# Stepwise substitutions in a minibinder against ComJ

The starting design was an 83-residue minibinder against Competence protein J (ComJ) from Methylobacterium.

Target sequence: MLITEFNVTVTHAQVVVFERPPKAYEWTDDHVAQGFLFSPGDVSFGVPDHDGVCRIQIYSNEKFVLDDLCLWAVQIPFEVRGDFIDVGTVSETRKVHIDRDNYNLTFSAYDGLGIDGDCTFLLKLFFSNDTNPSFAIIKNGIGVTTDRVLRVDADEMS

Starting binder sequence: GEVFLHSLPDGFLAVWVRDDDGNLAAVAFDPREARNYRSLRDYAREVARRLAREYRRKFGRELPEELAEEAERRLEEELERRR

Predicted starting complex, target first:
């Protein structure tokens, strides 16, 4: 079920989803190639070389289904412990209510052609309840180019 | 309230502030621009000032002084670590 959508200006090539304050983690070349930087309760998804507007759509109680229009997609585990999560970019975040549960969180990108606001991408976030969530590259593309074992850890900057 | 830093995939950093009410603001900055300032502290102060301005723009009130001071301190420390 689509629960909310909004346009966001993507700067600095990422979209973040977090419940707790992000720690100062480092994007390594491996993280850039796999399209995400994960820690529990805090994930950043890469949006390659884009200064512009994207439409974000957030779905819950719905599984991600891969189709031919998907440009790239990644899946990570995400536990919601509170009433709200923050979704957005450095310049713009929105609080979004997602029910408390364990999820496979799938980030998937589509061409934004035809979406109001001159969007480059349509970015979908699927929160799919799962008792055994996992990391996966669902589809390689411009935003995900890794063929390696995924980095599911993060190095702190400090 | 709290201040934290986050790296970005393009090599920039972001400094975030969350106040006691849960209000969240952030700005991005290029740590390499520090070379254009007389000192790392001067650049940290400039970035902290941008963060305070962004907070005011979003919430219509001043960033609490203790968070602004924490932001400047954290920024200077991170810039020094990267030197």
């Amino acid at each position: 079920m689509l629960i909310t959508e909004f346009n966001v200006t993507v700067t600095h090539a990422q979209v973040v989803v977090f419940e707790r304050p992000p720690k100062a983690y480092e994007w390594t070349d491996d993280h850039v190639a796999q399209g995400f930087l994960f820690s529990p309760g805090d994930v950043s998804f890469g949006v390659p070389d884009h200064d512009g507007v994207c439409r974000i759509q957030i779905y819950s109680n719905e599984k991600f289904v891969l189709d031919d229009l998907c440009l790239w997609a990644v899946q990570i585990p995400f536990e919601v412990r509170g009433d709200f999560i923050d979704v957005g970019t450095v310049s713009e975040t929105r609080k979004v209510h997602i029910d408390r549960d364990n999820y496979n969180l799938t980030f998937s990108a589509y061409d934004g052609l035809g979406i109001d606001g001159d969007c480059t991408f349509l970015l979908k976030l699927f929160f799919s309840n799962d008792t055994n969530p996992s990391f996966a590259i669902i589809k390689n593309g411009i935003g995900v180019t890794t063929d390696r074992v995924l980095r599911v850890d993060a190095d702190e900057m400090s | 309230g709290e201040v934290f830093l986050h790296s970005l995939p393009d090599g920039f950093l972001a400094v975030w502030v969350r106040d006691d009410d849960g209000n969240l603001a952030a700005v991005a900055f290029d740590p390499r621009e520090a070379r254009n300032y007389r000192s790392l502290r001067d650049y940290a102060r400039e970035v902290a000032r941008r963060l305070a301005r962004e907070y005011r723009r979003k919430f219509g009130r001043e960033l609490p002084e203790e968070l602004a001071e924490e932001a400047e301190r954290r920024l200077e420390e991170e810039l020094e670590r990267r030197r």

The binder sat on ComJ mainly through its strands. Its first strand followed the target loop from Pro21 to Trp27, while its second and third faced target His12, Phe18 and Val90. Binder Arg18 formed a salt bridge with target Asp86, and Arg81 and Arg82, in the binder's third helix, paired with target Glu26.

All structures here were computer models, and the effects on binding were predicted from them, not measured. Each step was compared with the baseline, meaning the best design up to that point.

## Step 1: Gly22→Asn + Arg82→Asn

This pair was predicted to be highly beneficial and became the baseline. On the binder's third strand, Gly22 had only grazed target Lys95, whereas Asn22 rested against it and made a hydrogen bond through the backbone.

Binder Asn82 gave up the salt bridge to target Glu26, but binder Glu78 also ceased to lie near that like charge. Both the new Lys95 contact and reduced repulsion could have helped, so neither substitution could take sole credit.

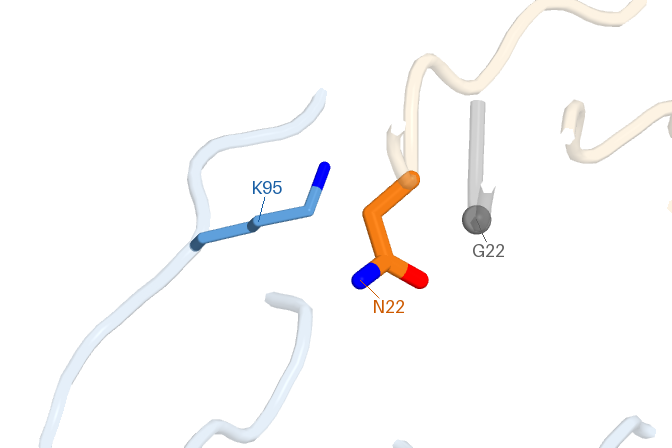
Gly22→Asn beside target Lys95, with the old residue in gray, the new one in orange and the target in blue. These views use one predicted model apiece and draw its polar contacts as dashes; the text counts only contacts that most of the models share.

## Step 2: Ser7→Leu + Asp10→Gly

These substitutions were predicted to be severely damaging. Binder Ser7 had hydrogen-bonded to the backbone of target Tyr25, and Asp10, in the loop after the first strand, to target His12. Neither leucine nor glycine has a side chain able to make such bonds. That was a plausible cause, although the variant could not be placed reliably on the target.

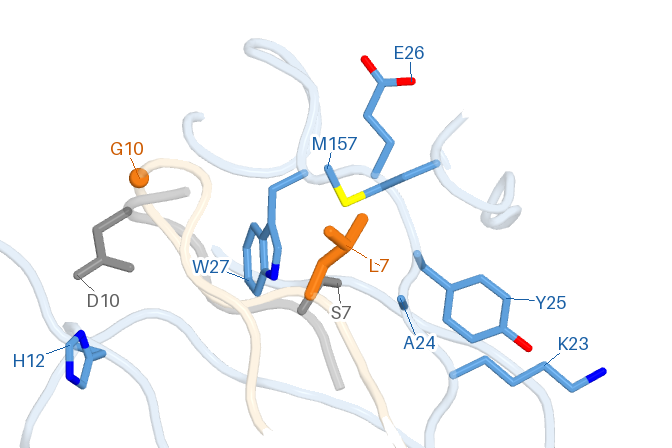
Ser7→Leu + Asp10→Gly, overlaid on the earlier design's pose, with target His12, Ala24, Tyr25 and Trp27.

## Step 3: Leu5→Thr + Leu8→Val

The prediction for this pair was strongly deleterious, and no dependable binding arrangement emerged. Both residues belonged to the binder's first strand. Leu5 had only skimmed the target, but Leu8 had nestled among target His12, Gln14 and Val90. The shorter valine may have failed to fill that space.

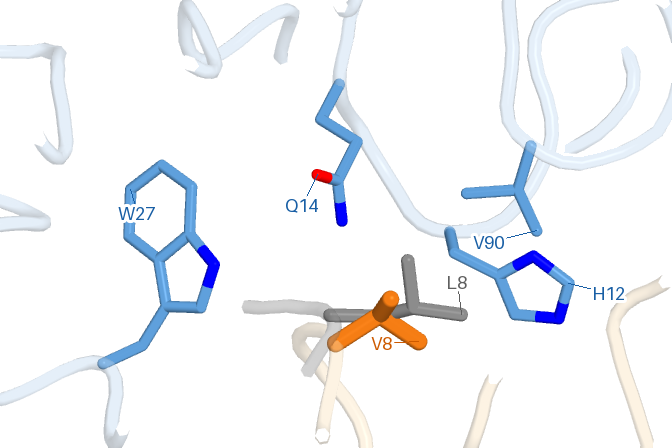
Leu8→Val with target His12, Gln14, Trp27 and Val90.

## Step 4: Phe12→Gly + Arg18→Lys

Together these were predicted to be very harmful, leaving the binder's position uncertain. On its second strand, Phe12 had leaned on target His12, and Arg18 had paired with target Asp86 near the like-charged Lys95. Glycine removed the ring and tends to destabilize strands. Lysine kept the charge but has less reach and hydrogen-bonding capacity than arginine. Either could have contributed.

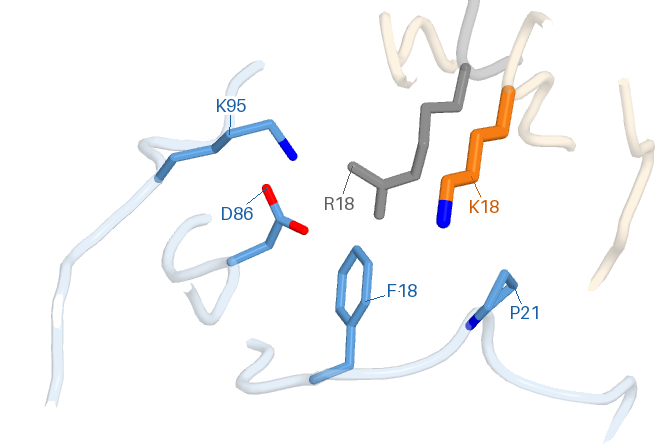
Arg18→Lys with target Phe18, Pro21, Asp86 and Lys95.

## Step 5: Val27→Leu + Glu54→Gln

This combination was predicted to be highly damaging and yielded no trustworthy model of the complex. Val27, on the binder's third strand, had merely brushed target Val90, as Glu54, on its second helix, had brushed target Ser91. Such faint contacts did not explain the result.

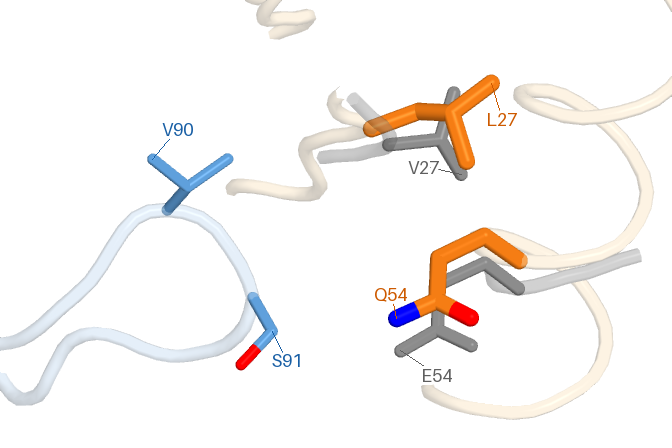
Val27→Leu + Glu54→Gln near target Val90 and Ser91.

## Step 6: Leu24→Trp + Ala26→Ser

These third-strand substitutions were predicted to be strongly harmful. Binder Leu24 had lain against target Phe18, Asp86 and Thr93; tryptophan kept Phe18 and Thr93 but traded Asp86 for Pro21. Binder Ser26 added a hydrogen bond to the backbone of target Val90, which alanine had hardly reached.

Elsewhere, binder Phe4 lost target Phe18, and binder His6 lost target Val16 and its bond to Ser44. The bulky indole may have shifted the sheet, at a cost the new contacts could not repay.

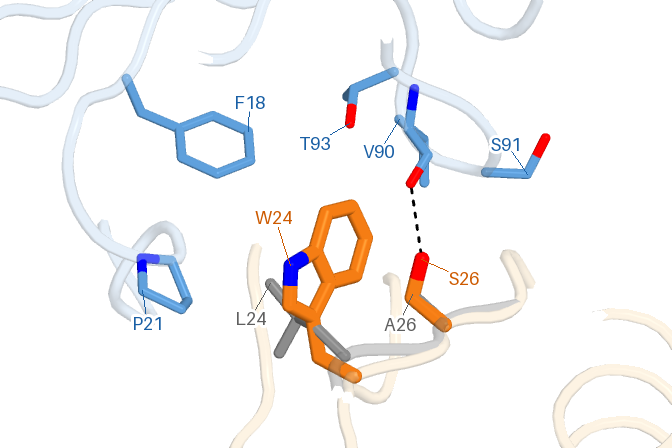
Leu24→Trp + Ala26→Ser, with the old binder overlaid on the new pose, near target Phe18, Pro21, Val90 and Thr93.

## Step 7: Leu13→Ile + Trp16→Tyr

The pair was predicted to be severely deleterious. On the binder's second strand, Trp16 had covered a largely nonpolar patch of target Val16, Phe18, Val90 and Thr93, with which tyrosine made only glancing contact. Binder Ile13 met target Met157 more closely than leucine had, but binder Leu24 lost target Asp86. Poorer coverage by the smaller ring seemed the likeliest cause.

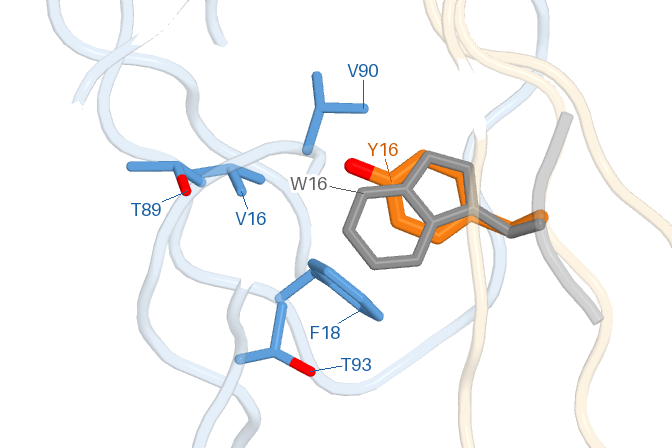
Trp16→Tyr with target Val16, Phe18, Thr89, Val90 and Thr93.

## Step 8: Trp16→Phe + Asn23→His

This variant was predicted to be very damaging, and its placement on ComJ was unreliable. Binder Asn23, on the third strand, had scarcely touched target Lys95, so suspicion fell on the loss of binder Trp16. Phenylalanine lacks tyrosine's hydroxyl yet also fared badly, suggesting that ring size mattered, though neither was tested alone.

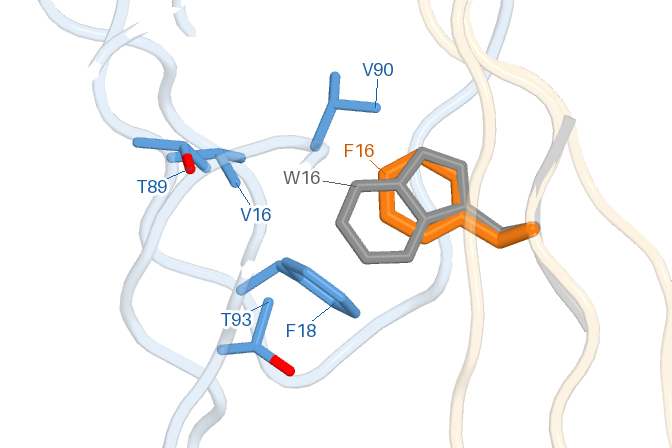
Trp16→Phe, overlaid on the earlier design's pose, with target Val16, Phe18, Val90 and Thr93.

## Step 9: His6→Gln + Glu78→Val

These substitutions were predicted to be advantageous and were carried forward in a new baseline. On the binder's first strand, His6 had touched target Val16 and Pro22 and hydrogen-bonded to Ser44. Gln6 let go of Val16, kept the others and added a hydrogen bond to target Gln14. Its flexible amide, both donor and acceptor, plausibly suited these polar neighbors.

Binder Val78, like the glutamate before it, only grazed target Ala24, and binder Ala14 lost contact with target Val90. Removing the charge at position 78 may still have contributed.

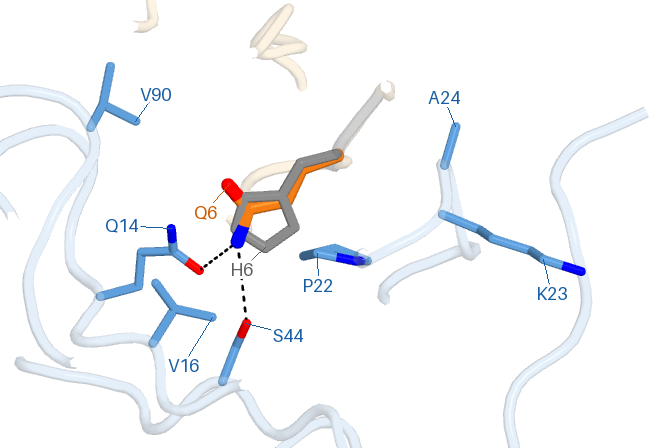
His6→Gln with target Gln14, Val16, Pro22 and Ser44.

## Step 10: Ala28→Pro + Glu54→Ser

This pair was predicted to be harmful. Binder Pro28 kept alanine's contact with target His12 and added Val90, while binder Ser54 lost glutamate's faint touch on target Ser91. The contacts offered little explanation. Proline lacks a backbone NH and may have strained the binder's third strand.

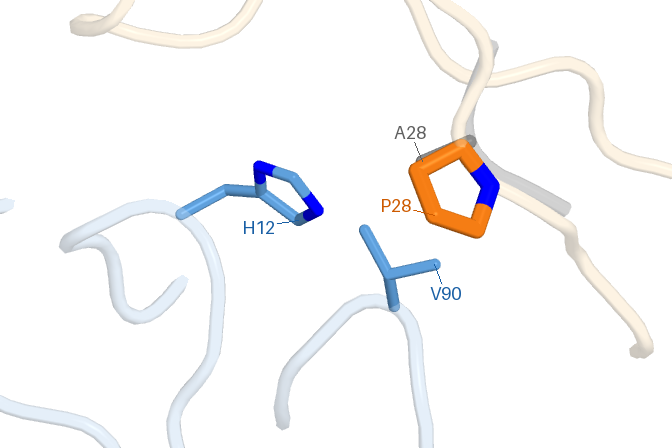
Ala28→Pro with target His12 and Val90.

## Step 11: Phe12→Val + Asn22→Tyr

The predicted effect was strongly deleterious. Binder Val12 still met target His12, though with a smaller side chain. In the baseline, binder Asn22 lay against target Phe84 and Lys95; tyrosine kept only the backbone hydrogen bond to Lys95. Binder Trp16 also lost target Val16. Looser packing at either substituted site could have been responsible.

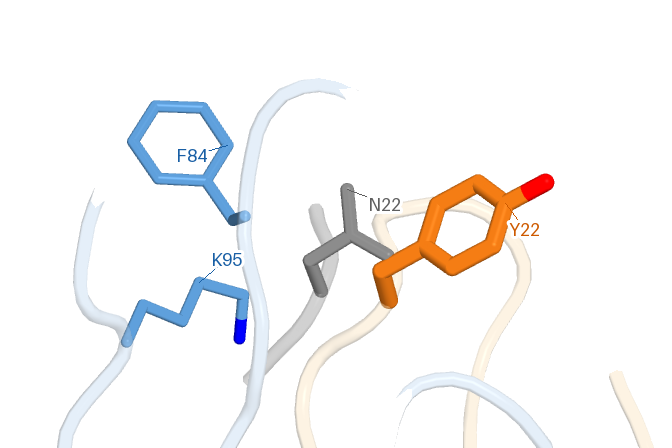
Asn22→Tyr with target Phe84 and Lys95.

## Step 12: Leu5→Tyr + Asp10→Ala

These changes were predicted to be damaging. At binder position 5, the backbone-to-backbone hydrogen bond simply moved from target Lys23 to Ala24. Binder Ala10, however, made no lasting contact, whereas aspartate had touched and hydrogen-bonded to target His12. Together with step 2, this suggested that His12 favored a hydrogen-bonding partner there.

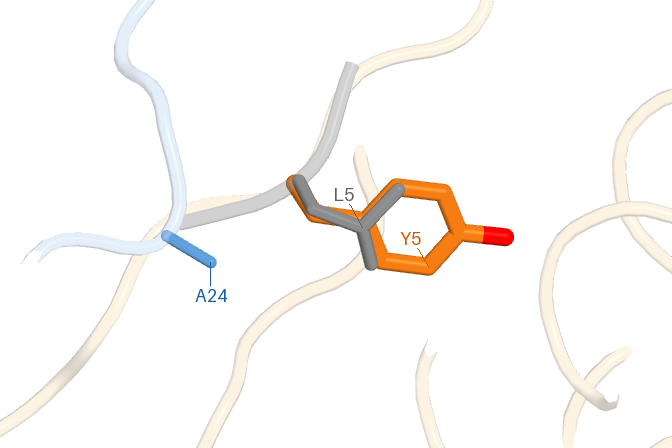
Leu5→Tyr beside target Ala24.

## Step 13: Phe4→Asp + Phe12→Ser

Replacing both rings was predicted to be highly harmful. Phe4, on the binder's first strand, had rested on target Phe18, Pro21 and Pro22. Aspartate, poorly suited to that nonpolar surface, met target Lys23 instead. Binder Ser12 stayed against target His12 and gained a hydrogen bond to it, but binder Gln6 lost its bond to target Gln14, and binder Trp16 lost target Val16. The new polar contacts apparently could not replace aromatic packing.

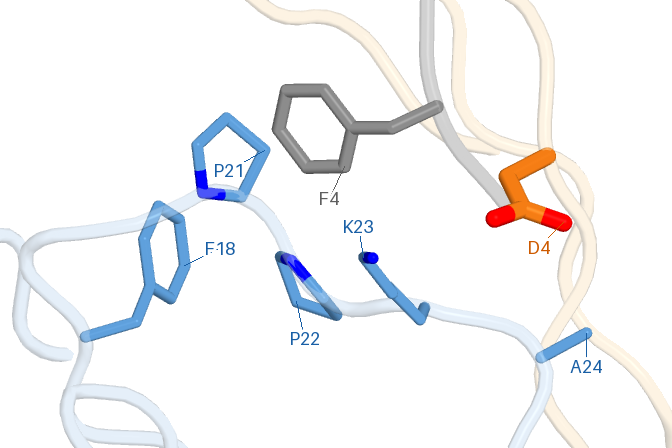
Phe4→Asp with target Phe18, Pro21, Pro22 and Lys23.

## Step 14: Glu2→Asp + Gln6→Asn

Shortening these side chains was predicted to be deleterious. Binder position 2 barely reached target Pro21 in either form. Binder Asn6 retained target Gln14 and Pro22 but lost the hydrogen bond to Ser44. Being a methylene shorter than glutamine, it probably could not span the gap, and contacts gained elsewhere did not make up the difference.

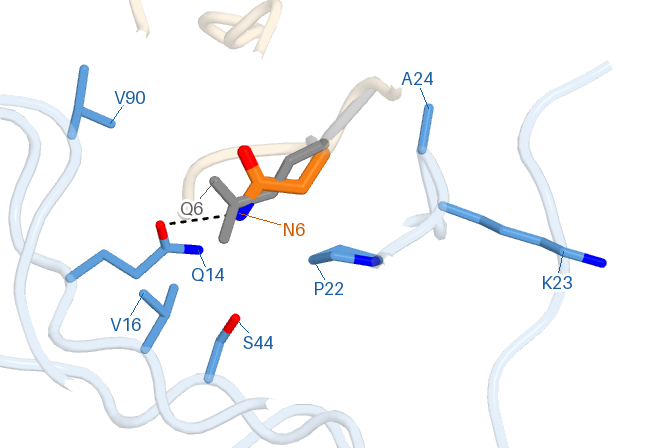
Gln6→Asn with target Gln14, Pro22 and Ser44.

## Step 15: Phe12→Gly + Asn22→Gly

The double glycine variant was predicted to be severely harmful. Binder Gly12 had no persistent contact with target His12, while binder Gly22 lost target Phe84 and the hydrogen bond to Lys95, which it now only brushed. Binder Leu8 also came away from target Val90. This fitted a role for Asn22 in step 1, but the simultaneous loss of Phe12 prevented a clean test.

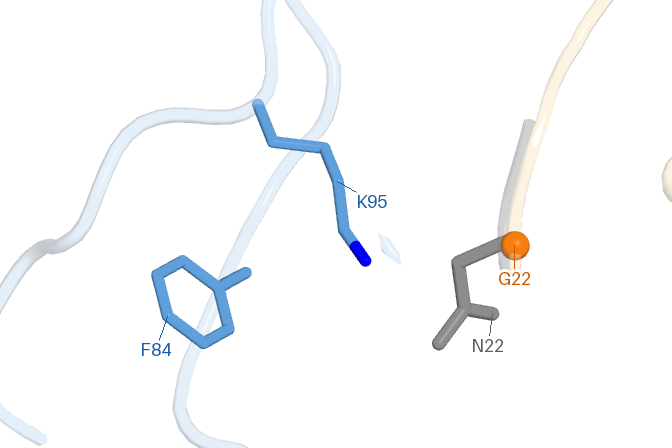
Asn22→Gly with target Phe84 and Lys95.

## Step 16: Gln6→His + Pro9→Met

This pair was predicted to be damaging. Binder His6 hydrogen-bonded to both target Gln14 and Ser44, as glutamine had, so the Gln14 bond was not unique to glutamine. In the adjoining binder loop, Pro9 had fitted against target Ala13, Gln14 and Trp27. Methionine kept Trp27, reached Val32 and Gly46 and made a backbone hydrogen bond to Gln14, but left Ala13. Losing proline's rigidity may have mattered, though the contacts did not settle it.

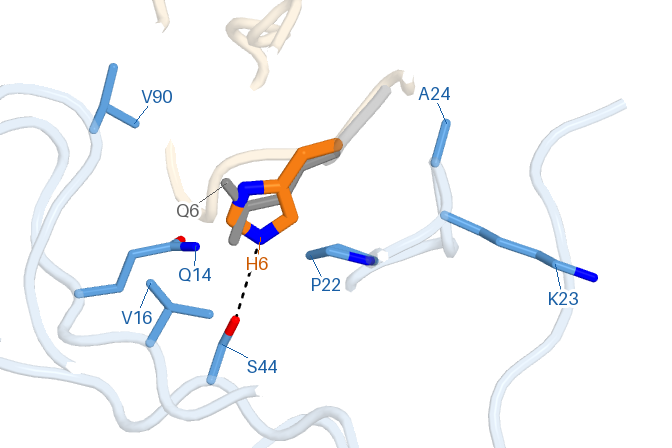
Gln6→His with target Gln14, Val16, Pro22 and Ser44.

## The resulting design

The best design came from step 9 and carried His6→Gln + Gly22→Asn + Glu78→Val + Arg82→Asn. Together these were predicted to be highly beneficial relative to the start, and the interface was modelled with confidence.

Final binder sequence: GEVFLQSLPDGFLAVWVRDDDNNLAAVAFDPREARNYRSLRDYAREVARRLAREYRRKFGRELPEELAEEAERRLEEVLERNR

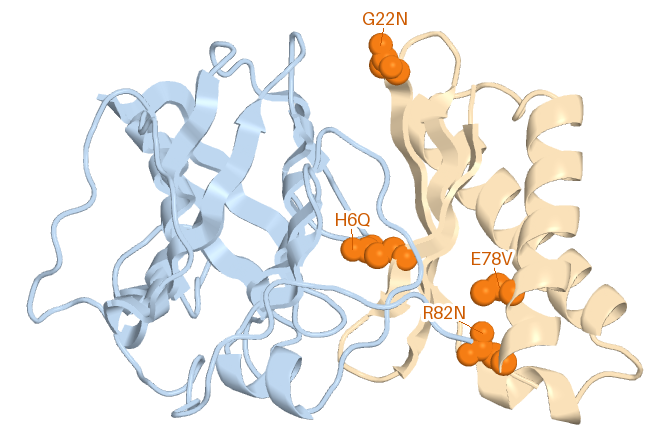
The final complex, with the target in pale blue, the binder in pale orange and the side chains that differ from the start as orange spheres.

## What ComJ wants from a binder

Because substitutions came in pairs, these preferences were inferences. The predictions favored large nonpolar side chains on the binder's strands: Trp16 over target Val16, Phe18, Val90 and Thr93, Phe4 against target Phe18, Pro21 and Pro22, and Leu8 and Phe12 beside target His12. Binder Leu24 suited target Phe18, and binder Pro9 fitted against target Trp27.

Around that core, they favored well-placed polar groups: binder Gln6 reaching target Gln14 and Ser44, Ser7 bonding to the target Tyr25 backbone, Asp10 at target His12, Arg18 at target Asp86, and Asn22 against target Phe84 and Lys95. The salt bridge from binder position 82 appeared dispensable.

The predictions argued against shrinking the binder's aromatic residues, putting a charge at position 4, shortening Gln6, stripping the polar groups from positions 7 and 10, or introducing a bulky ring at 24 or proline at 28. Even conservative swaps could be costly, and an extra hydrogen bond did not rescue variants that lost nonpolar packing.